Target (an N-acetyltransferase): MALRVADNPGKSRFEIFDAAEEGGAEEVAGFAEYHLYRDQIAFIHTEVDPRFGGRGLGGALARAALDAARERELAVLPFCPFIRGWIGKHPEYVDLVPEGERPRFGF

Starting binder (a nanobody): QLQLVESGGGLVQAGGSLRLSCTASGSNYDMGWFRQGPGKEREFVAYIMGRGNSTYYADSVKGRFTISRDNAKNTLYLQMNSLKSEDTAVYYCAAQKVSGDDASTVWGKGTRVTVSS

The two are predicted to dock like this:
């Protein structure tokens, strides 16, 4: 089954859910917490629940959150080390980081 | 194993100042402060990158709180000025751990700050 990522603005985080099971509710398997300011989204805190580790959930979460930021025309400030490291491995996403801020994050 | 120990909490009058400390058993982590007020969910306060010392603050504390670190002592600080009753909370030190596609947080035990009128 496909992994689902959704924005939860009430908690200021993107959430990745495990696959739905036999009539049970989906569980939040990880999240990327953010802070919005004007046209910027700062990613500050990312976790993947260890029960779901090793399944590519962190990468799927990062891609979906960054694609959403691009769709919403938000500039990205990747303070959290997971999202920052992921962008480093996927340089096509560096353009989301404002040019003047790139040296600050090691780009 | 990385461990975080907070200190410096206490009772302070509104308008006052307090400095929290967090001693880490290791170095070079991206670190931050979070807090949980009575009946509320944990919320972000301030963040400092392990490399380059770039900082970021929640809107509610910007201009009043300063996060800093002393790498020689493996100690993270939060200087809290112009305290308000809304700042009453347990303050938690946090460090981010990344391993491949996994991300987790090491939390301290917390230190209580009570701001009285």
């Amino acid at each position: 089954m496909a992994l689902r990522v959704a924005d939860n603005p009430g908690k200021s985080r993107f959430e990745i859910f495990d696959a739905a099971e036999e009539g049970g509710a989906e569980e939040v398997a990880g999240f990327a917490e953010y802070h919005l300011y004007r046209d910027q989204i700062a990613f500050i805190h990312t976790e993947v629940d260890p029960r779901f580790g090793g399944r590519g959930l962190g990468g799927a979460l990062a891609r979906a959150a960054l694609d959403a930021a691009r769709e919403r025309e938000l500039a990205v400030l990747p303070f959290c080390p997971f999202i920052r490291g992921w962008i480093g491995k996927h340089p096509e996403y560096v353009d989301l980081v404002p040019e003047g801020e790139r040296p600050r994050f090691g780009f | 194993q990385l461990q975080l120990v907070e200190s410096g909490g206490g009772l302070v009058q509104a308008g006052g100042s307090l400095r929290l400390s967090c001693t880490a058993s290791g170095s070079n982590y991206d670190m931050g402060w979070f807090r949980q007020g009575p009946g509320k969910e944990r919320e972000f306060v301030a963040y400092i990158m392990g490399r380059g010392n770039s900082t970021y603050y929640a809107d509610s504390v910007k201009g009043r709180f300063t996060i800093s670190r002393d790498n020689a002592k493996n100690t993270l600080y939060l200087q809290m000025n112009s305290l308000k009753s809304e700042d009453t909370a347990v303050y938690y030190c946090a460090a981010q751990k990344v391993s491949g596609d996994d991300a987790s947080t090491v939390w301290g035990k917390g230190t209580r700050v009570t701001v009285s009128s």

The site spans target strands carrying H35 and I44 to V48, a glycine-rich loop leading into a helix at L57 to G59, and a patch formed by F79, P81, F82, R84, R104 and F105. Numbering is sequential along each chain and follows no antibody scheme.

Every structure and outcome here is computed, not measured. Each mutant is built on the best design so far, called the working design, and compared with it.

## Mutant 1: D30H, G100E

Do D30H and G100E reduce the binder's affinity?

Prediction: Yes, affinity seems to fall sharply. Binder D30 rests on target P81 and forms a salt bridge with R84, while binder G100 grazes target F82. The mutant cannot be placed reliably. Losing the charge at 30 or crowding position 100 could be responsible.

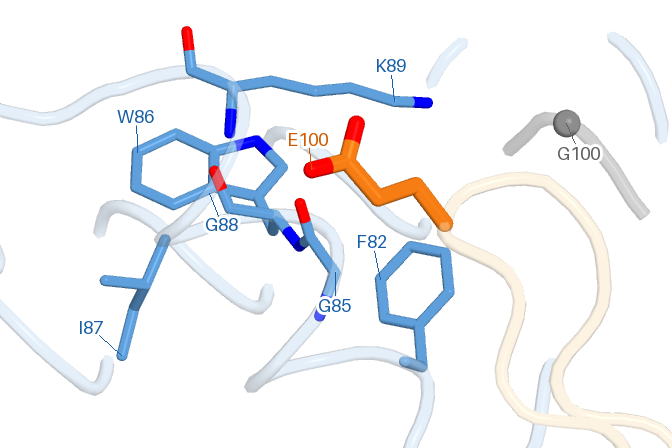
G100E laid onto the earlier pose near target F82 and W86, with the old residue gray, the new one orange and the target blue. Each close-up shows one of several predicted models, with close polar atoms joined by dashes; the text goes by what most predictions agree on, which may be fewer bonds.

## Mutant 2: D102F

Does D102F leave affinity intact?

Prediction: Yes, it appears intact. A hydrogen bond to the backbone of target G54 gives way to packing against P50 and G53, perhaps an even trade. The substitution is not kept.

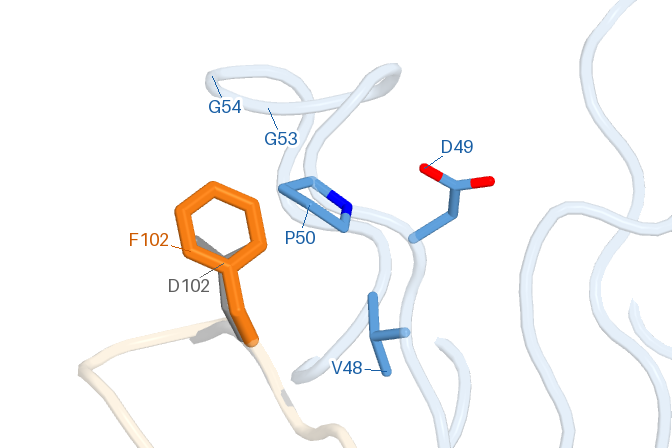
D102F beside target P50, G53 and G54.

## Mutant 3: Y56N, G100Q, T105S

Would Y56N, G100Q and T105S tighten or loosen the grip on the target?

Prediction: Loosen it greatly. Binder Y56 hydrogen-bonds to target H35 and lies against A42 and F79, while binder T105 hydrogen-bonds to target H45 and E47. The mutant has no dependable bound structure, and no single substitution can be blamed.

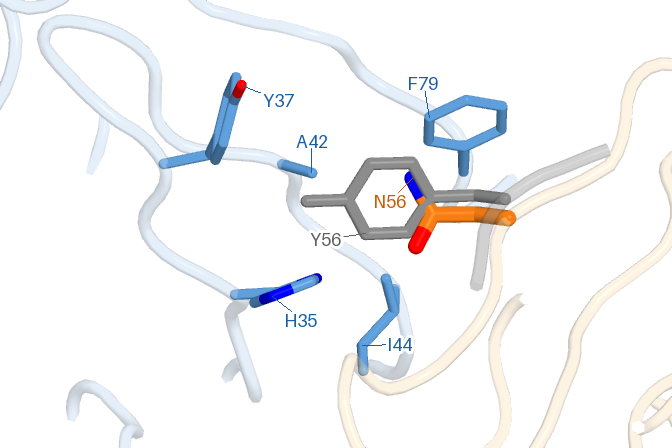
Y56N among target H35, A42 and F79.

## Mutant 4: M49E

Does M49E bring stronger binding than the working design has?

Prediction: No, binding weakens greatly. Binder M49 nestles against target F79, R84 and F105. The mutant's placement is uncertain, but burying a charge beside two aromatic rings may cost more than attraction to R84 repays.

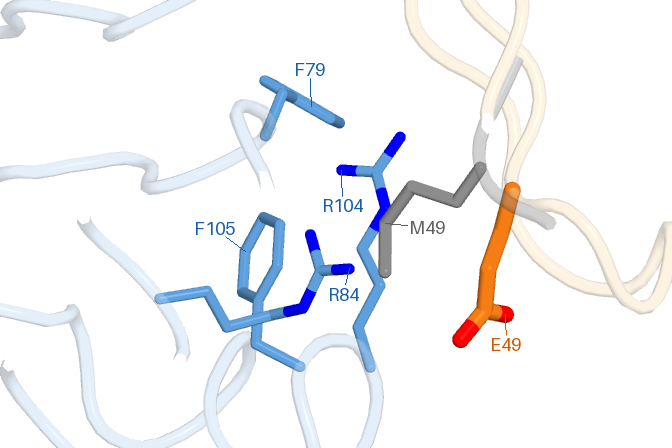
M49E near target F79, R84 and F105.

## Mutant 5: T105K

Would T105K make the binder better?

Prediction: Probably not; it looks far worse. Lysine touches target H45 and E47 but loses threonine's hydrogen bonds to both, and binder W107 loses contact with target H45. A charge opposite to E47 apparently cannot replace a well-placed hydroxyl.

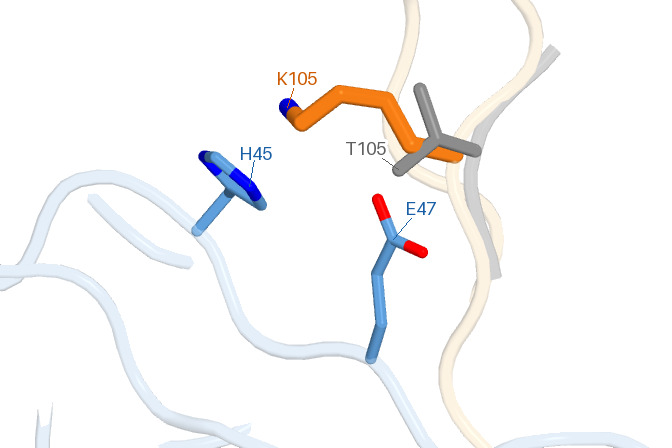
T105K beside target H45 and E47.

## Mutant 6: Q96W

What is the expected effect of Q96W on binding?

Prediction: Little or none. Tryptophan lies against target H45 and P81 as glutamine does, so its bulk finds no new partner. The working design stays unchanged.

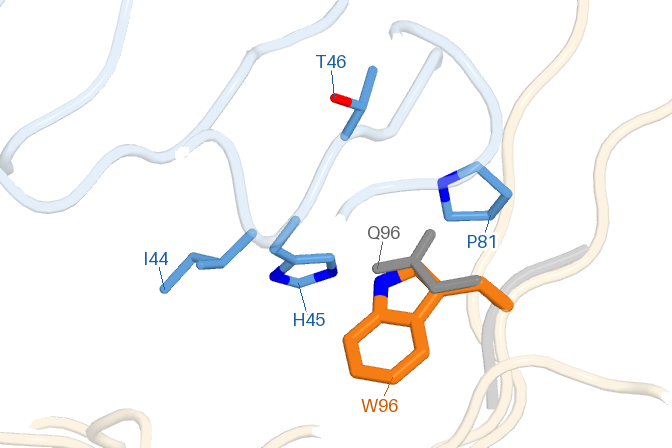
Q96W near target H45 and P81.

## Mutant 7: T105Y

Does T105Y reduce affinity for the target?

Prediction: Yes, affinity seems to drop steeply. Tyrosine touches target H45, but the hydrogen bonds to H45 and E47 vanish. Binder Q96 also loses target H45, and binder D101 loses its bonds to the backbone of target G56 and L57. The large ring may displace the surrounding binder loop.

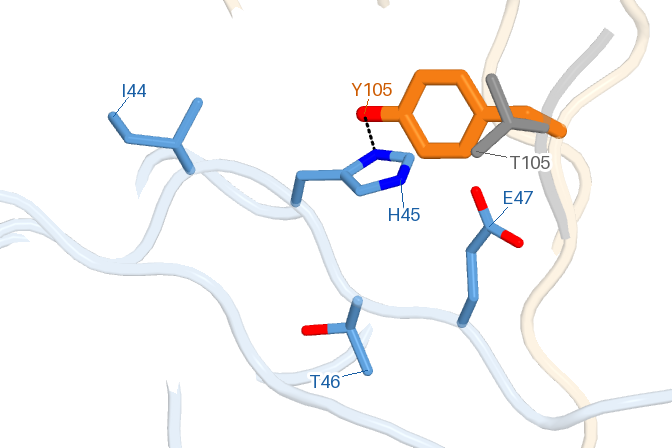
T105Y along target I44 to E47.

## Mutant 8: D30E

Does affinity survive D30E?

Prediction: Yes, it looks about the same. Glutamate keeps the salt bridge to target R84 but gives up contact with P81, suggesting that charge matters more here than length. The binder retains D30.

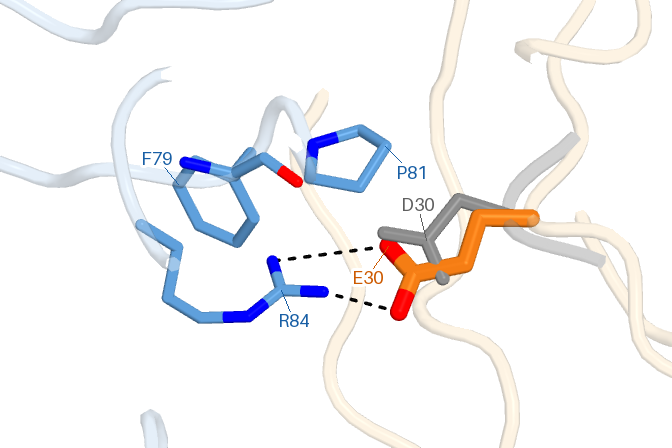
D30E near target P81 and R84.

## Mutant 9: M49R, T55P, Q96S

Would M49R, T55P and Q96S tighten or loosen the grip?

Prediction: Loosen it a great deal. Binder R49 loses target F79 and brings a positive charge close to target R84. Binder S96 keeps target P81 but loses H45, and binder Y56 stops packing against target H35. Binder P55 preserves the backbone hydrogen bond to target R104. Repulsion and poorer packing may both contribute.

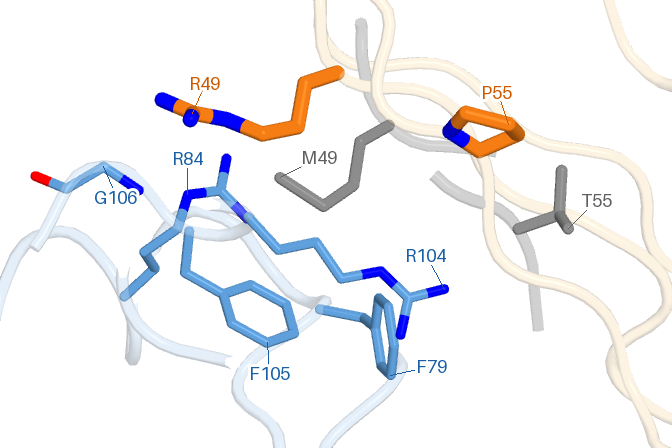
M49R and T55P near target F79, R84 and R104.

## Mutant 10: S54P

Does S54P strengthen binding?

Prediction: No, binding weakens. Proline touches target F79, R104 and F105 but lacks serine's hydrogen bond to R104. Binder T55 also loses its bond to that arginine, and binder M49 leaves target F79. The new packing seems insufficient to compensate.

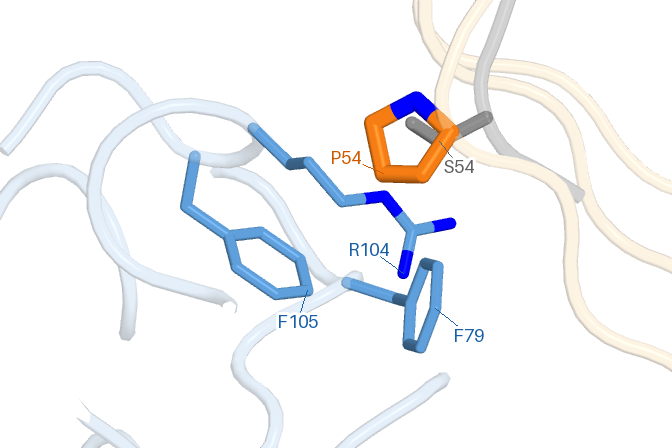
S54P beside target F79, R104 and F105.

## Mutant 11: M49R

Would M49R alone improve the binder?

Prediction: Probably not; it looks worse. Arginine keeps contact with target R84 and F105 but loses F79, and it probably repels R84. Binder S54 gains a bond to the backbone of target R104, yet neither charge tried at position 49 matches neutral methionine.

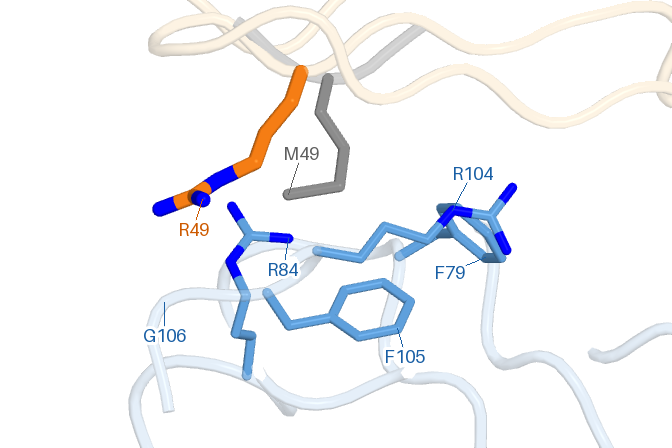
M49R near target F79, R84 and F105.

## Mutant 12: D101Y

How is D101Y expected to affect binding?

Prediction: It should diminish binding. Binder D101 hydrogen-bonds to the backbone of target G56 to G59, at the start of a helix, where exposed amide groups typically welcome a carboxylate. Tyrosine exchanges these bonds for contact with target W86, apparently a poor bargain.

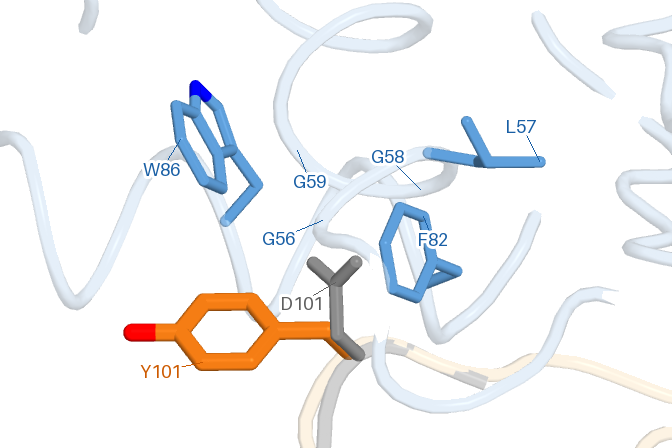
D101Y with target G56 to G59 and W86.

## Mutant 13: Q96F

Does Q96F reduce the binder's affinity?

Prediction: No, affinity seems to increase. Phenylalanine meets the same target residues as glutamine, H45 and P81. Its compact nonpolar ring may fit them better than a polar amide or the larger tryptophan, though the contacts alone do not explain the difference. Q96F enters the working design.

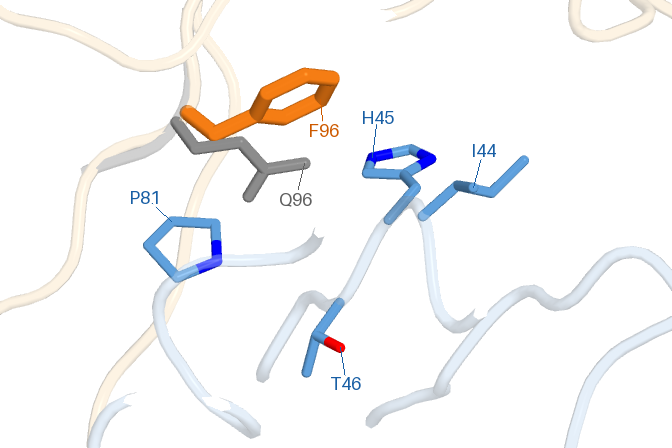
Q96F near target H45 and P81.

## Mutant 14: G50R, D102F, S104T

Do G50R, D102F and S104T leave affinity unchanged?

Prediction: No, affinity actually increases. Binder D102 and S104 only brush the target, whereas F102 rests on target P50 and G53, and T104 also reaches P50. Binder position 50 has no stable contact before or after. Elsewhere, binder D59 gains a hydrogen bond to target H35, and binder M49 loses target F79.

Covering target P50 may help, but D102F alone is neutral in mutant 2, so the credit belongs to the group. All three are carried forward.

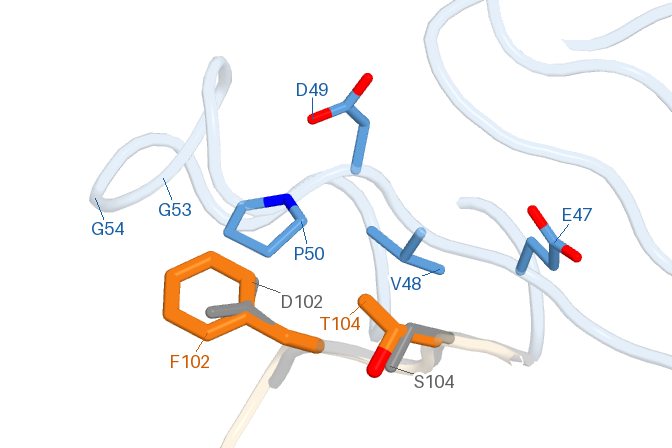
D102F and S104T near target E47, P50 and G53.

## Mutant 15: Y56D

Would Y56D tighten or loosen the hold on the target?

Prediction: Loosen it severely. Binder Y56 hydrogen-bonds to target H35 and packs across H35, A42, I44 and F79. Aspartate retains only F79, and is probably too short and too polar for this largely nonpolar surface.

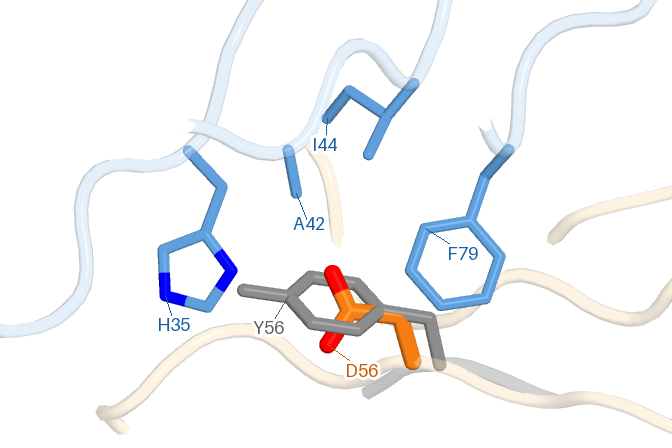
Y56D among target H35, A42, I44 and F79.

## Mutant 16: Y47A, R51I

Do Y47A and R51I give stronger binding than the working design?

Prediction: Yes, stronger binding results. Binder Y47 hydrogen-bonds to the backbone of target F79 and touches F79 and C80. Alanine has no lasting target contact, nor does either residue at binder position 51, so the contacts leave the gain unexplained. Both substitutions are kept.

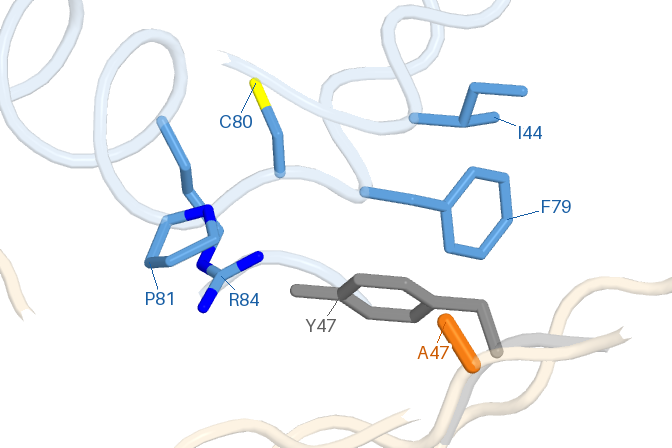
Y47A near target F79, C80 and P81.

## Mutant 17: M49E, Y56E

Would M49E and Y56E make the binder better?

Prediction: Probably not; it looks worse. Binder M49 lies against target R84 and F105, whereas E49 only skims R84. Binder E56 keeps target F79 but loses H35, A42 and I44. Lost packing at either position could account for the decline.

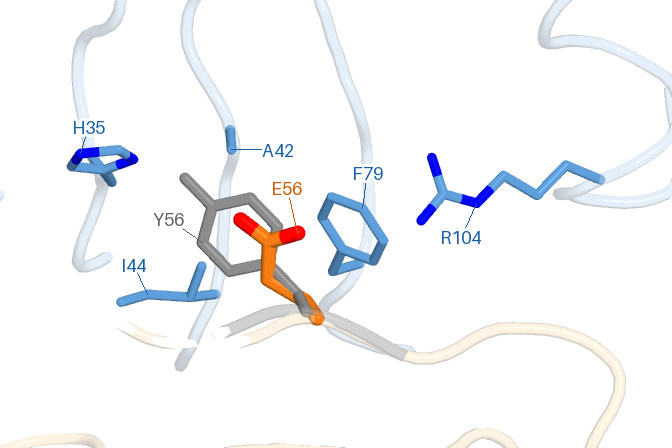
Y56E among target H35, A42, I44 and F79.

## What this target wants

The best design is mutant 16, which carries Y47A, G50R, R51I, Q96F, D102F and S104T. It is predicted to bind far better than the starting nanobody, and its interface is modelled with confidence.

Final binder: QLQLVESGGGLVQAGGSLRLSCTASGSNYDMGWFRQGPGKEREFVAAIMRIGNSTYYADSVKGRFTISRDNAKNTLYLQMNSLKSEDTAVYYCAAFKVSGDFATTVWGKGTRVTVSS

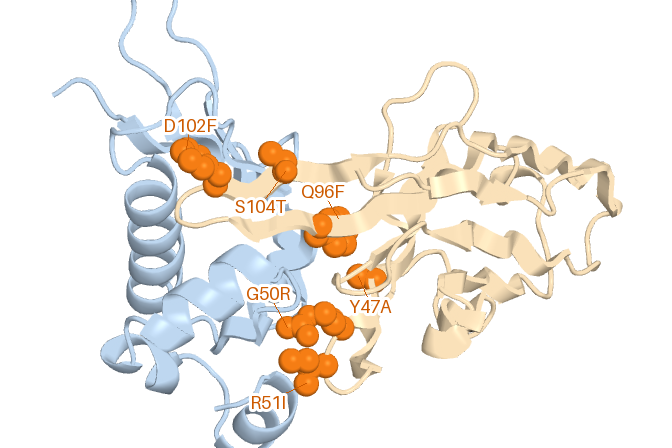
The final complex, with the target pale blue, the binder pale orange and side chains that differ from the start as orange spheres.

The predictions favor uncharged packing groups at the center: tyrosine at binder 56 against target H35, A42, I44 and F79, methionine at 49 against target R84 and F105, and phenylalanine at 96 against target H45 and P81. Binder F102 and T104 cover target P50, though their benefit appears only in combination with G50R. Binder Y47 is dispensable, at least alongside R51I.

Around this core, they favor well-placed polar groups: aspartate at binder 101 for the backbone of target L57 to G59, threonine at 105 for target H45 and E47, serine at 54 for target R104, and either acidic residue at 30 for target R84.

On the binder, they argue against a charge at 49, small or acidic replacements at 56, proline at 54, tyrosine at 101, and long or bulky side chains at 105.